Target, a DUF2521 domain-containing protein from Aeribacillus (possibly one domain of it): MNVITDFNERRQEKKLLTERKMLKDLPIRKLKNMIDEWFNPFFQKRFHKTAMEEECVHSAIESFLLGAAYSRFGYYGESMEQANTRCIQEEQELINNLFDNILYLARESNDDFVMESIYLTCQHFIHYWWEEGFLAGKKRYKLKL

Starting design, an 81-residue minibinder: SLAEAALRLAQGIVAFLIRLQSEPDPQKLQNELQRLREAAQPFSAEQRRRIAEFIRSLIQQLRQGPREVTEEDVVRAIARE

The site is mostly helical. The target's Leu16, Leu23, Leu26, Ile28, Val57 and Ile61 offer nonpolar surface, among acids such as Glu19, Glu53, Glu54 and Glu62 and bases such as Arg20, Lys24, Arg29 and Lys32. The binder meets it chiefly with helices 1 and 3.

All structures and outcomes here come from computer prediction, with nothing measured in a lab. Each variant is compared with the parent, the best design up to that point.

## Variant 1

Is A10Y/I18Y predicted to bind better than the parent, worse, or the same?

Result: Worse. In the parent's helix 1, Ala10 grazes the target around Leu23 and Ile61, while Ile18 packs against the target's Lys32 and Glu53. The variant has no reliable pose. A rigid tyrosine ring may fit poorly at either spot, but the two mutations cannot be judged separately.

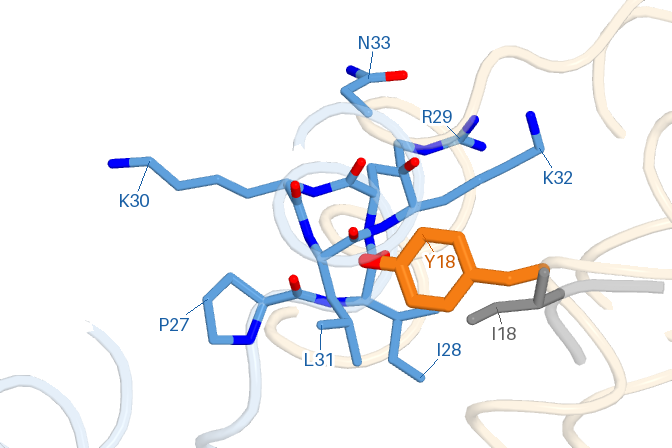
I18Y laid onto the parent's pose near the target's Leu31 and Lys32, with the old side chain gray, the new one orange and target residues blue. Throughout, dashed lines are the polar contacts of just the one model drawn; the text counts only contacts that most of the models share.

## Variant 2

What happens to predicted binding with L2Y/F43Y?

Result: It weakens. The binder's Leu2, at the start of helix 1, rests on the target's Gln12, and its loop residue Phe43 covers the target's Gln12 and Leu16. Both mutations add size and a hydroxyl, but with no dependable pose the cause stays open.

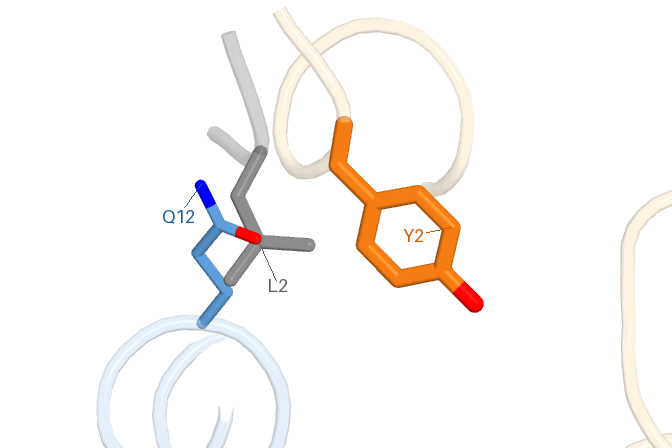
L2Y beside the target's Gln12.

## Variant 3

Does L17F/R35L loosen the binder's modelled hold on the target?

Result: Yes, the hold is reduced, and the binder cannot be placed with confidence. Leu17 in helix 1 only brushes the target's Ile28, while Arg35 in helix 2 forms a salt bridge with the target's Glu54. Leucine cannot make that bridge, though the larger ring at 17 could also be responsible.

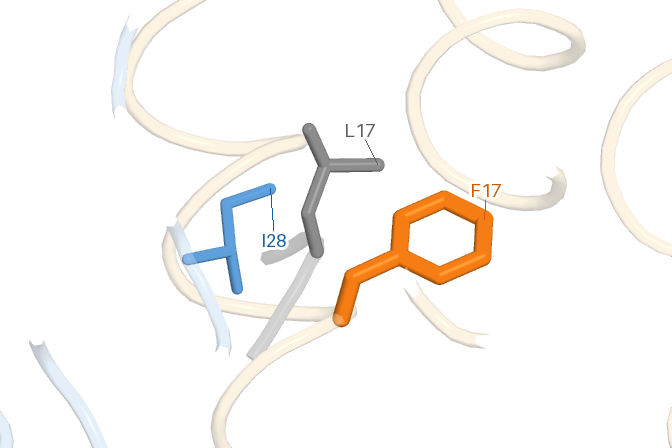
L17F beside the target's Ile28.

## Variant 4

What does A15I do to computed affinity?

Result: It raises it greatly. Ala15 in helix 1 hardly reaches the target's Val57, whereas isoleucine packs against both Val57 and Glu54. The binder's Arg19 also settles against that glutamate, while its Gln47 stops packing on the target's Gln12. The branched nonpolar side chain probably fills space that alanine leaves empty. This variant becomes the parent.

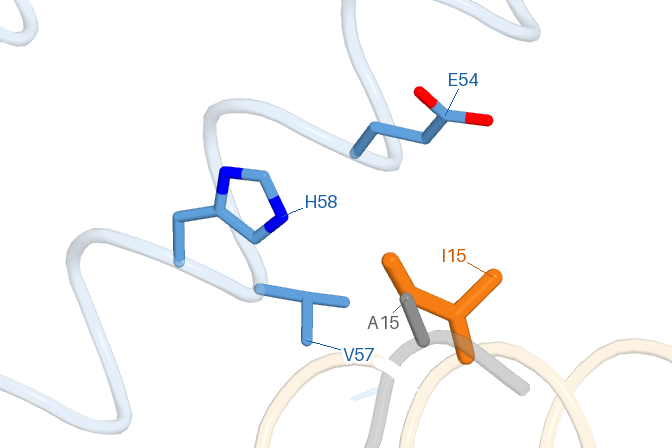
A15I with the target's Glu54, Val57 and His58.

## Variant 5

Is S22T bad news for predicted binding?

Result: No, it is about neutral. Ser22 in helix 1 has no lasting contact with the target, and threonine only skims the target's Lys32. An extra methyl group at this edge seems to matter little, and the parent stays.

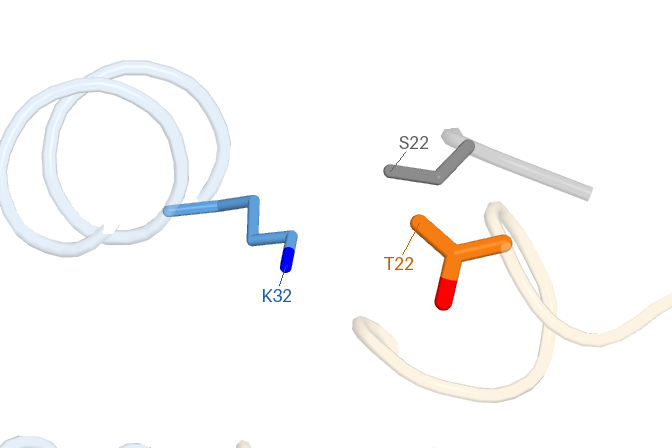
S22T beside the target's Lys32.

## Variant 6

In brief, what is the expected effect of F43L on binding?

Result: A steep decline. The loop's Phe43 packs on the target's Leu16, and leucine loses that contact. The pose shifts: the binder's Ala3 and Glu4 move onto Leu16, while its Gln11 and Val14 leave the target's His58 and Val57. The ring's reach may help keep this parent seated.

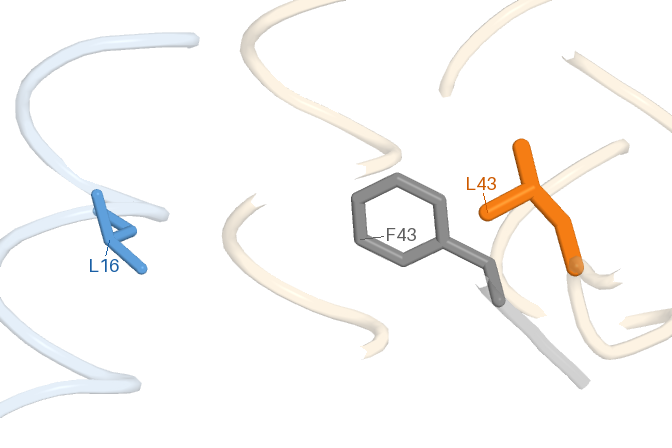
F43L beside the target's Leu16.

## Variant 7

Does L17A/R35Q come out better, worse or the same in predicted binding?

Result: Worse. Alanine at 17 still meets the target's Ile28, as leucine does in this parent, but neutral Gln35 loses the salt bridge to the target's Glu54. A new hydrogen bond from the binder's Gln21 to the target's Arg29 does not compensate. The lost charge pair and the smaller side chain at 17 are both plausible causes.

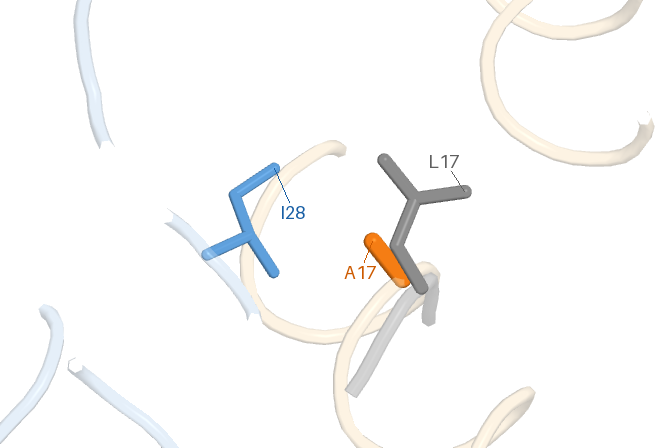
L17A beside the target's Ile28.

## Variant 8

What happens to modelled binding if the parent takes L17M/Q21K?

Result: It gets weaker. Methionine keeps the packing on the target's Ile28. Further along helix 1, Gln21 lightly touches the target's Arg29, and lysine puts a positive charge next to that arginine. The binder's Arg19 also loses its hydrogen bond to the backbone of the target's Thr50. Repulsion is a reasonable suspect, though methionine may contribute.

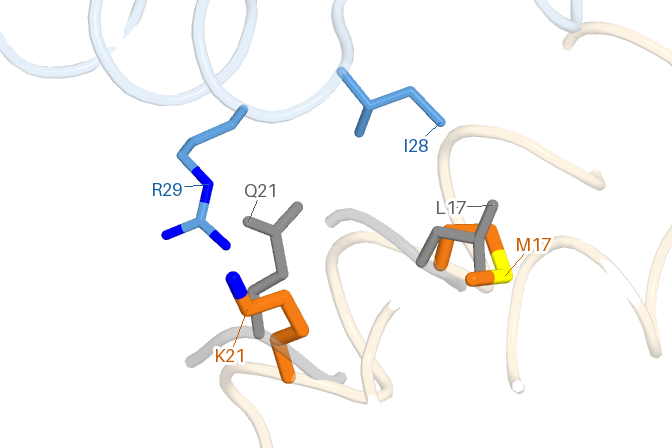
L17M/Q21K with the target's Ile28 and Arg29.

## Variant 9

Does L17Q reduce the binder's predicted grip?

Result: Yes. Leucine packs on the target's Ile28, but glutamine scarcely touches it. The binder's Val14 picks up contact with Ile28, while its Arg19 loses the Thr50 hydrogen bond and its packing on the target's Glu54. A polar amide is probably a poor partner for isoleucine's hydrocarbon surface.

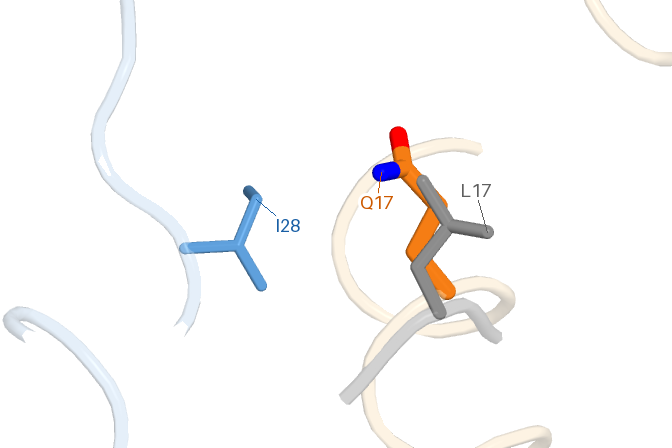
L17Q beside the target's Ile28.

## Variant 10

What does L7F do to expected affinity?

Result: It lowers it sharply. Leu7 in helix 1 sits lightly against the target's Glu19, Ile61, Glu62 and Leu65. Phenylalanine packs on the target's Leu16, Glu19 and Leu65, but the pose shifts, pulling the binder's Gln11 off His58 and its Val14 off Val57. The ring appears to gain its local contacts at the expense of the rest of the helix.

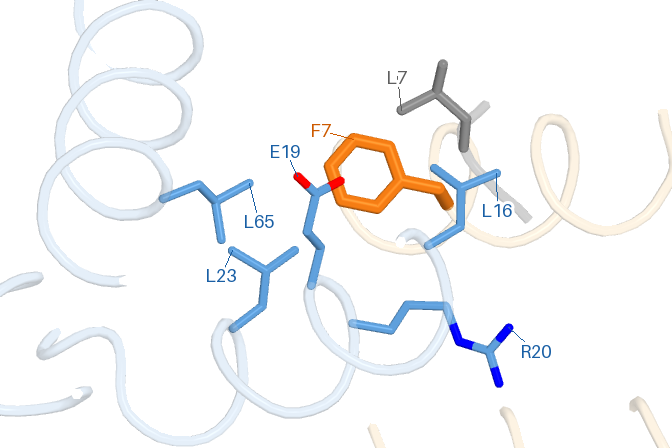
L7F with the target's Leu16, Glu19 and Leu65, the parent laid onto the variant's pose.

## Variant 11

Is L17W bad news for modelled binding?

Result: Yes, binding suffers badly. Tryptophan packs on the target's Ile28 as leucine does, and the binder's Ile18 joins it. However, the binder's Arg19 loses its Thr50 hydrogen bond and Glu54 packing, and its Glu46 comes near the target's like-charged Glu13. The bulky ring may disturb the seating, although these changes do not fully explain so large a drop.

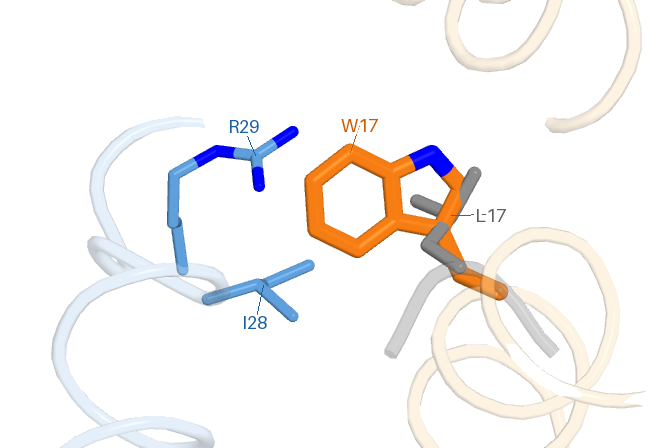
L17W with the target's Ile28 and Arg29.

## Variant 12

What does A10R/A39S mean for predicted binding?

Result: A large improvement. Ala10 packs only on the target's Leu23. Arginine keeps that contact, extends along the target's Glu19 and Leu65, and forms salt bridges with Glu19 and Glu62. Its hydrocarbon stem and positive tip suit a nonpolar patch bordered by acids. The binder's Ile51 and Phe54 also gain packing on the target's Arg20 and Lys21, while its Gln11 leaves Ile61 and its Arg19 leaves Thr50.

Position 39 in helix 2 makes no steady target contact before or after, so Arg10 is the likelier cause, though it is not tested alone. Both mutations are carried into the new parent.

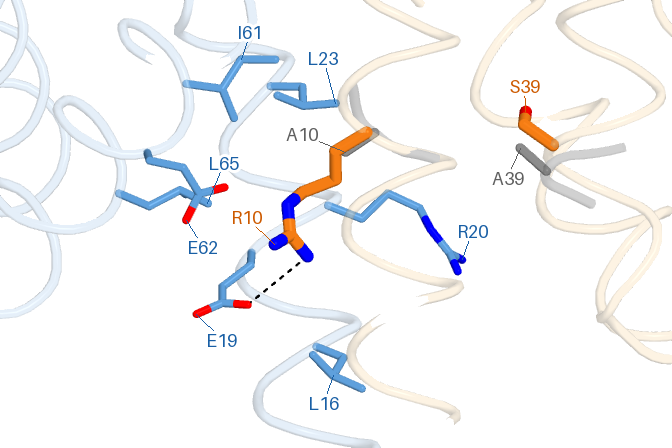
A10R/A39S, with the target's Glu19, Leu23, Glu62 and Leu65.

## Variant 13

Is R10L/L58V better, worse or the same for computed binding?

Result: Much worse. Leucine at 10 packs on the target's Leu23 and Ile61 but gives up the salt bridges to Glu19 and Glu62. In helix 3, shortening Leu58 to valine removes its contact with the target's Lys24. The result fits a role for charge at 10, but either loss could matter.

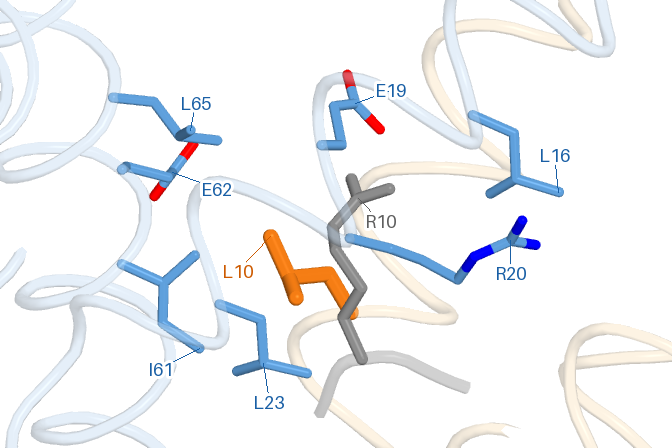
R10L with the target's Glu19, Leu23, Ile61 and Glu62.

## Variant 14

What happens to expected binding with R19T/L58F?

Result: It gets far weaker, and no trustworthy pose emerges. The parent's Arg19 bridges to the target's Glu53 and Glu54, which short, neutral threonine cannot do. Phenylalanine also brings a ring to where the binder's Leu58 meets the target's Lys24. The two effects cannot be untangled.

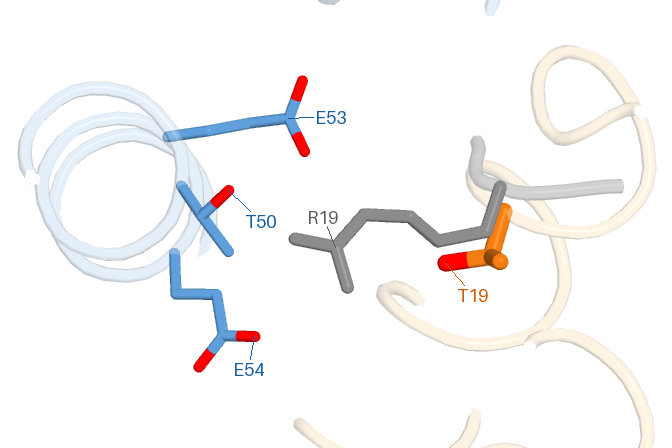
R19T laid onto the parent's pose, with the target's Thr50, Glu53 and Glu54.

## Variant 15

Does I18Q weaken the predicted hold on the target?

Result: Yes, severely. The parent's Ile18 packs against the target's Leu31 and Lys32, and with glutamine there is no reliable pose. This single mutation suggests that the spot needs a nonpolar side chain, which can lie against leucine and the hydrocarbon part of lysine.

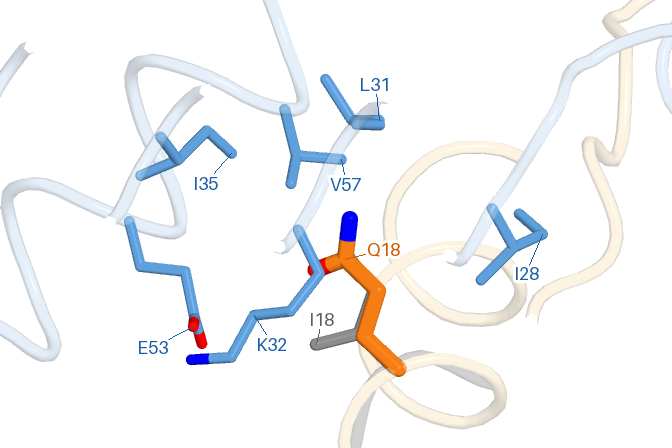
I18Q laid onto the parent's pose, with the target's Ile28, Leu31 and Lys32.

## Variant 16

What does I18Q/S22Y do to modelled affinity?

Result: It lowers it greatly, again leaving the pose uncertain. The binder's Ser22 only grazes the target's Lys32, and a tyrosine there does not make up for replacing Ile18. Since I18Q alone causes a large drop, little can be learned about the tyrosine itself.

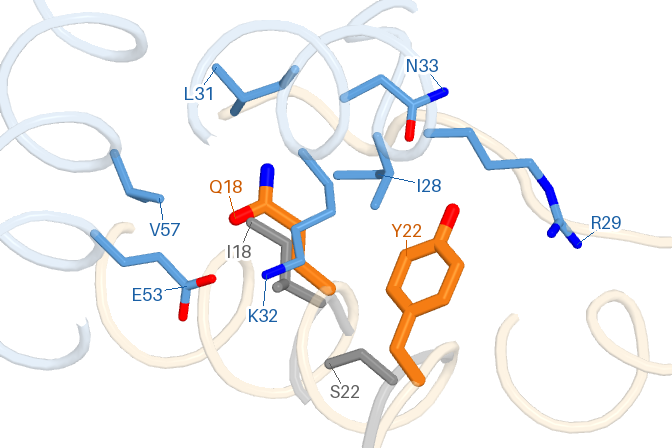
I18Q/S22Y laid onto the parent's pose, with the target's Leu31, Lys32 and Asn33.

## Variant 17

Is L2D/Q11L bad news for computed binding?

Result: Yes, very. Aspartate loses the contact that the binder's Leu2 makes with the target's Leu16. At 11, in helix 1, glutamine rests on the target's His58, whereas leucine packs on Leu23 and Ile61. The pose shifts, and the binder's Arg10 loses its salt bridge to the target's Glu19. Either mutation might draw the helix out of place.

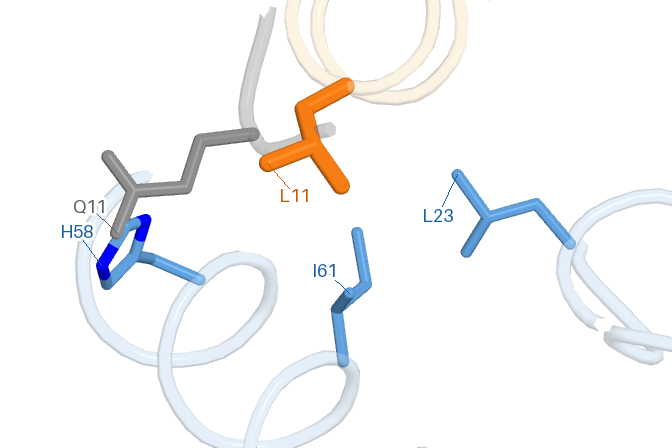
Q11L with the target's Leu23, His58 and Ile61.

## Variant 18

Briefly, what is the predicted consequence of A6P/L17A for binding?

Result: A large decline, with no dependable pose. The parent's Ala6 packs on the target's Leu16, and its Leu17 on the target's Ile28. Proline lacks the backbone hydrogen that a helix uses and may distort helix 1, while alanine offers less surface at 17. Neither is tested alone.

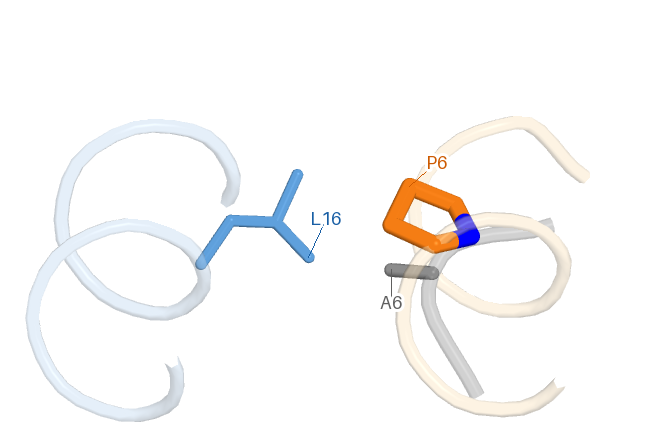
A6P beside the target's Leu16.

## The best design

Variant 12 is the best overall. It carries A10R/A15I/A39S, has a confidently modelled interface, and is predicted to bind far better than the starting design.

Final sequence: SLAEAALRLRQGIVIFLIRLQSEPDPQKLQNELQRLRESAQPFSAEQRRRIAEFIRSLIQQLRQGPREVTEEDVVRAIARE

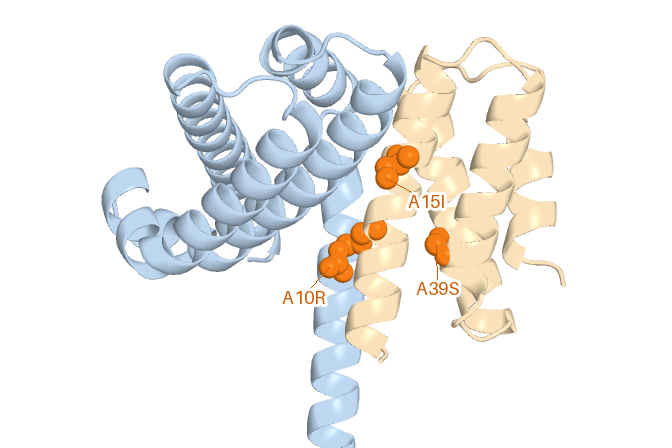
The whole final complex, with the target pale blue, the binder pale orange and the side chains that differ from the start as orange spheres.

## What this target wants

The predictions favor a nonpolar face on the binder's helix 1: Ile15 against the target's Val57 and Glu54, Leu17 against Ile28, and Ile18 against Leu31 and Lys32. Single mutations support each of these. The binder's Val14, never varied, sits among the target's Leu23, Leu26, Ile28, Val57 and Ile61.

Around that face, the favored designs pair long positive side chains with the target's acids: Arg10 with Glu19 and Glu62, Arg19 with Glu53 and Glu54, and Arg35 with Glu54. This evidence comes from paired mutations and is less direct. In the final model, the binder's Leu2 and Ala6 cover the target's Leu16, its Gln11 meets His58, and Phe54 and Leu58 in helix 3 lie against Lys24.

The predictions disfavor glutamine at binder positions 17 and 18, phenylalanine at 7, tryptophan at 17 and leucine in place of Phe43, although Phe43 is not among the final contacts. More tentatively, they argue against a positive charge facing the target's Arg29 and a proline in helix 1. Added bulk appears to help only where it fills space without unseating the binder.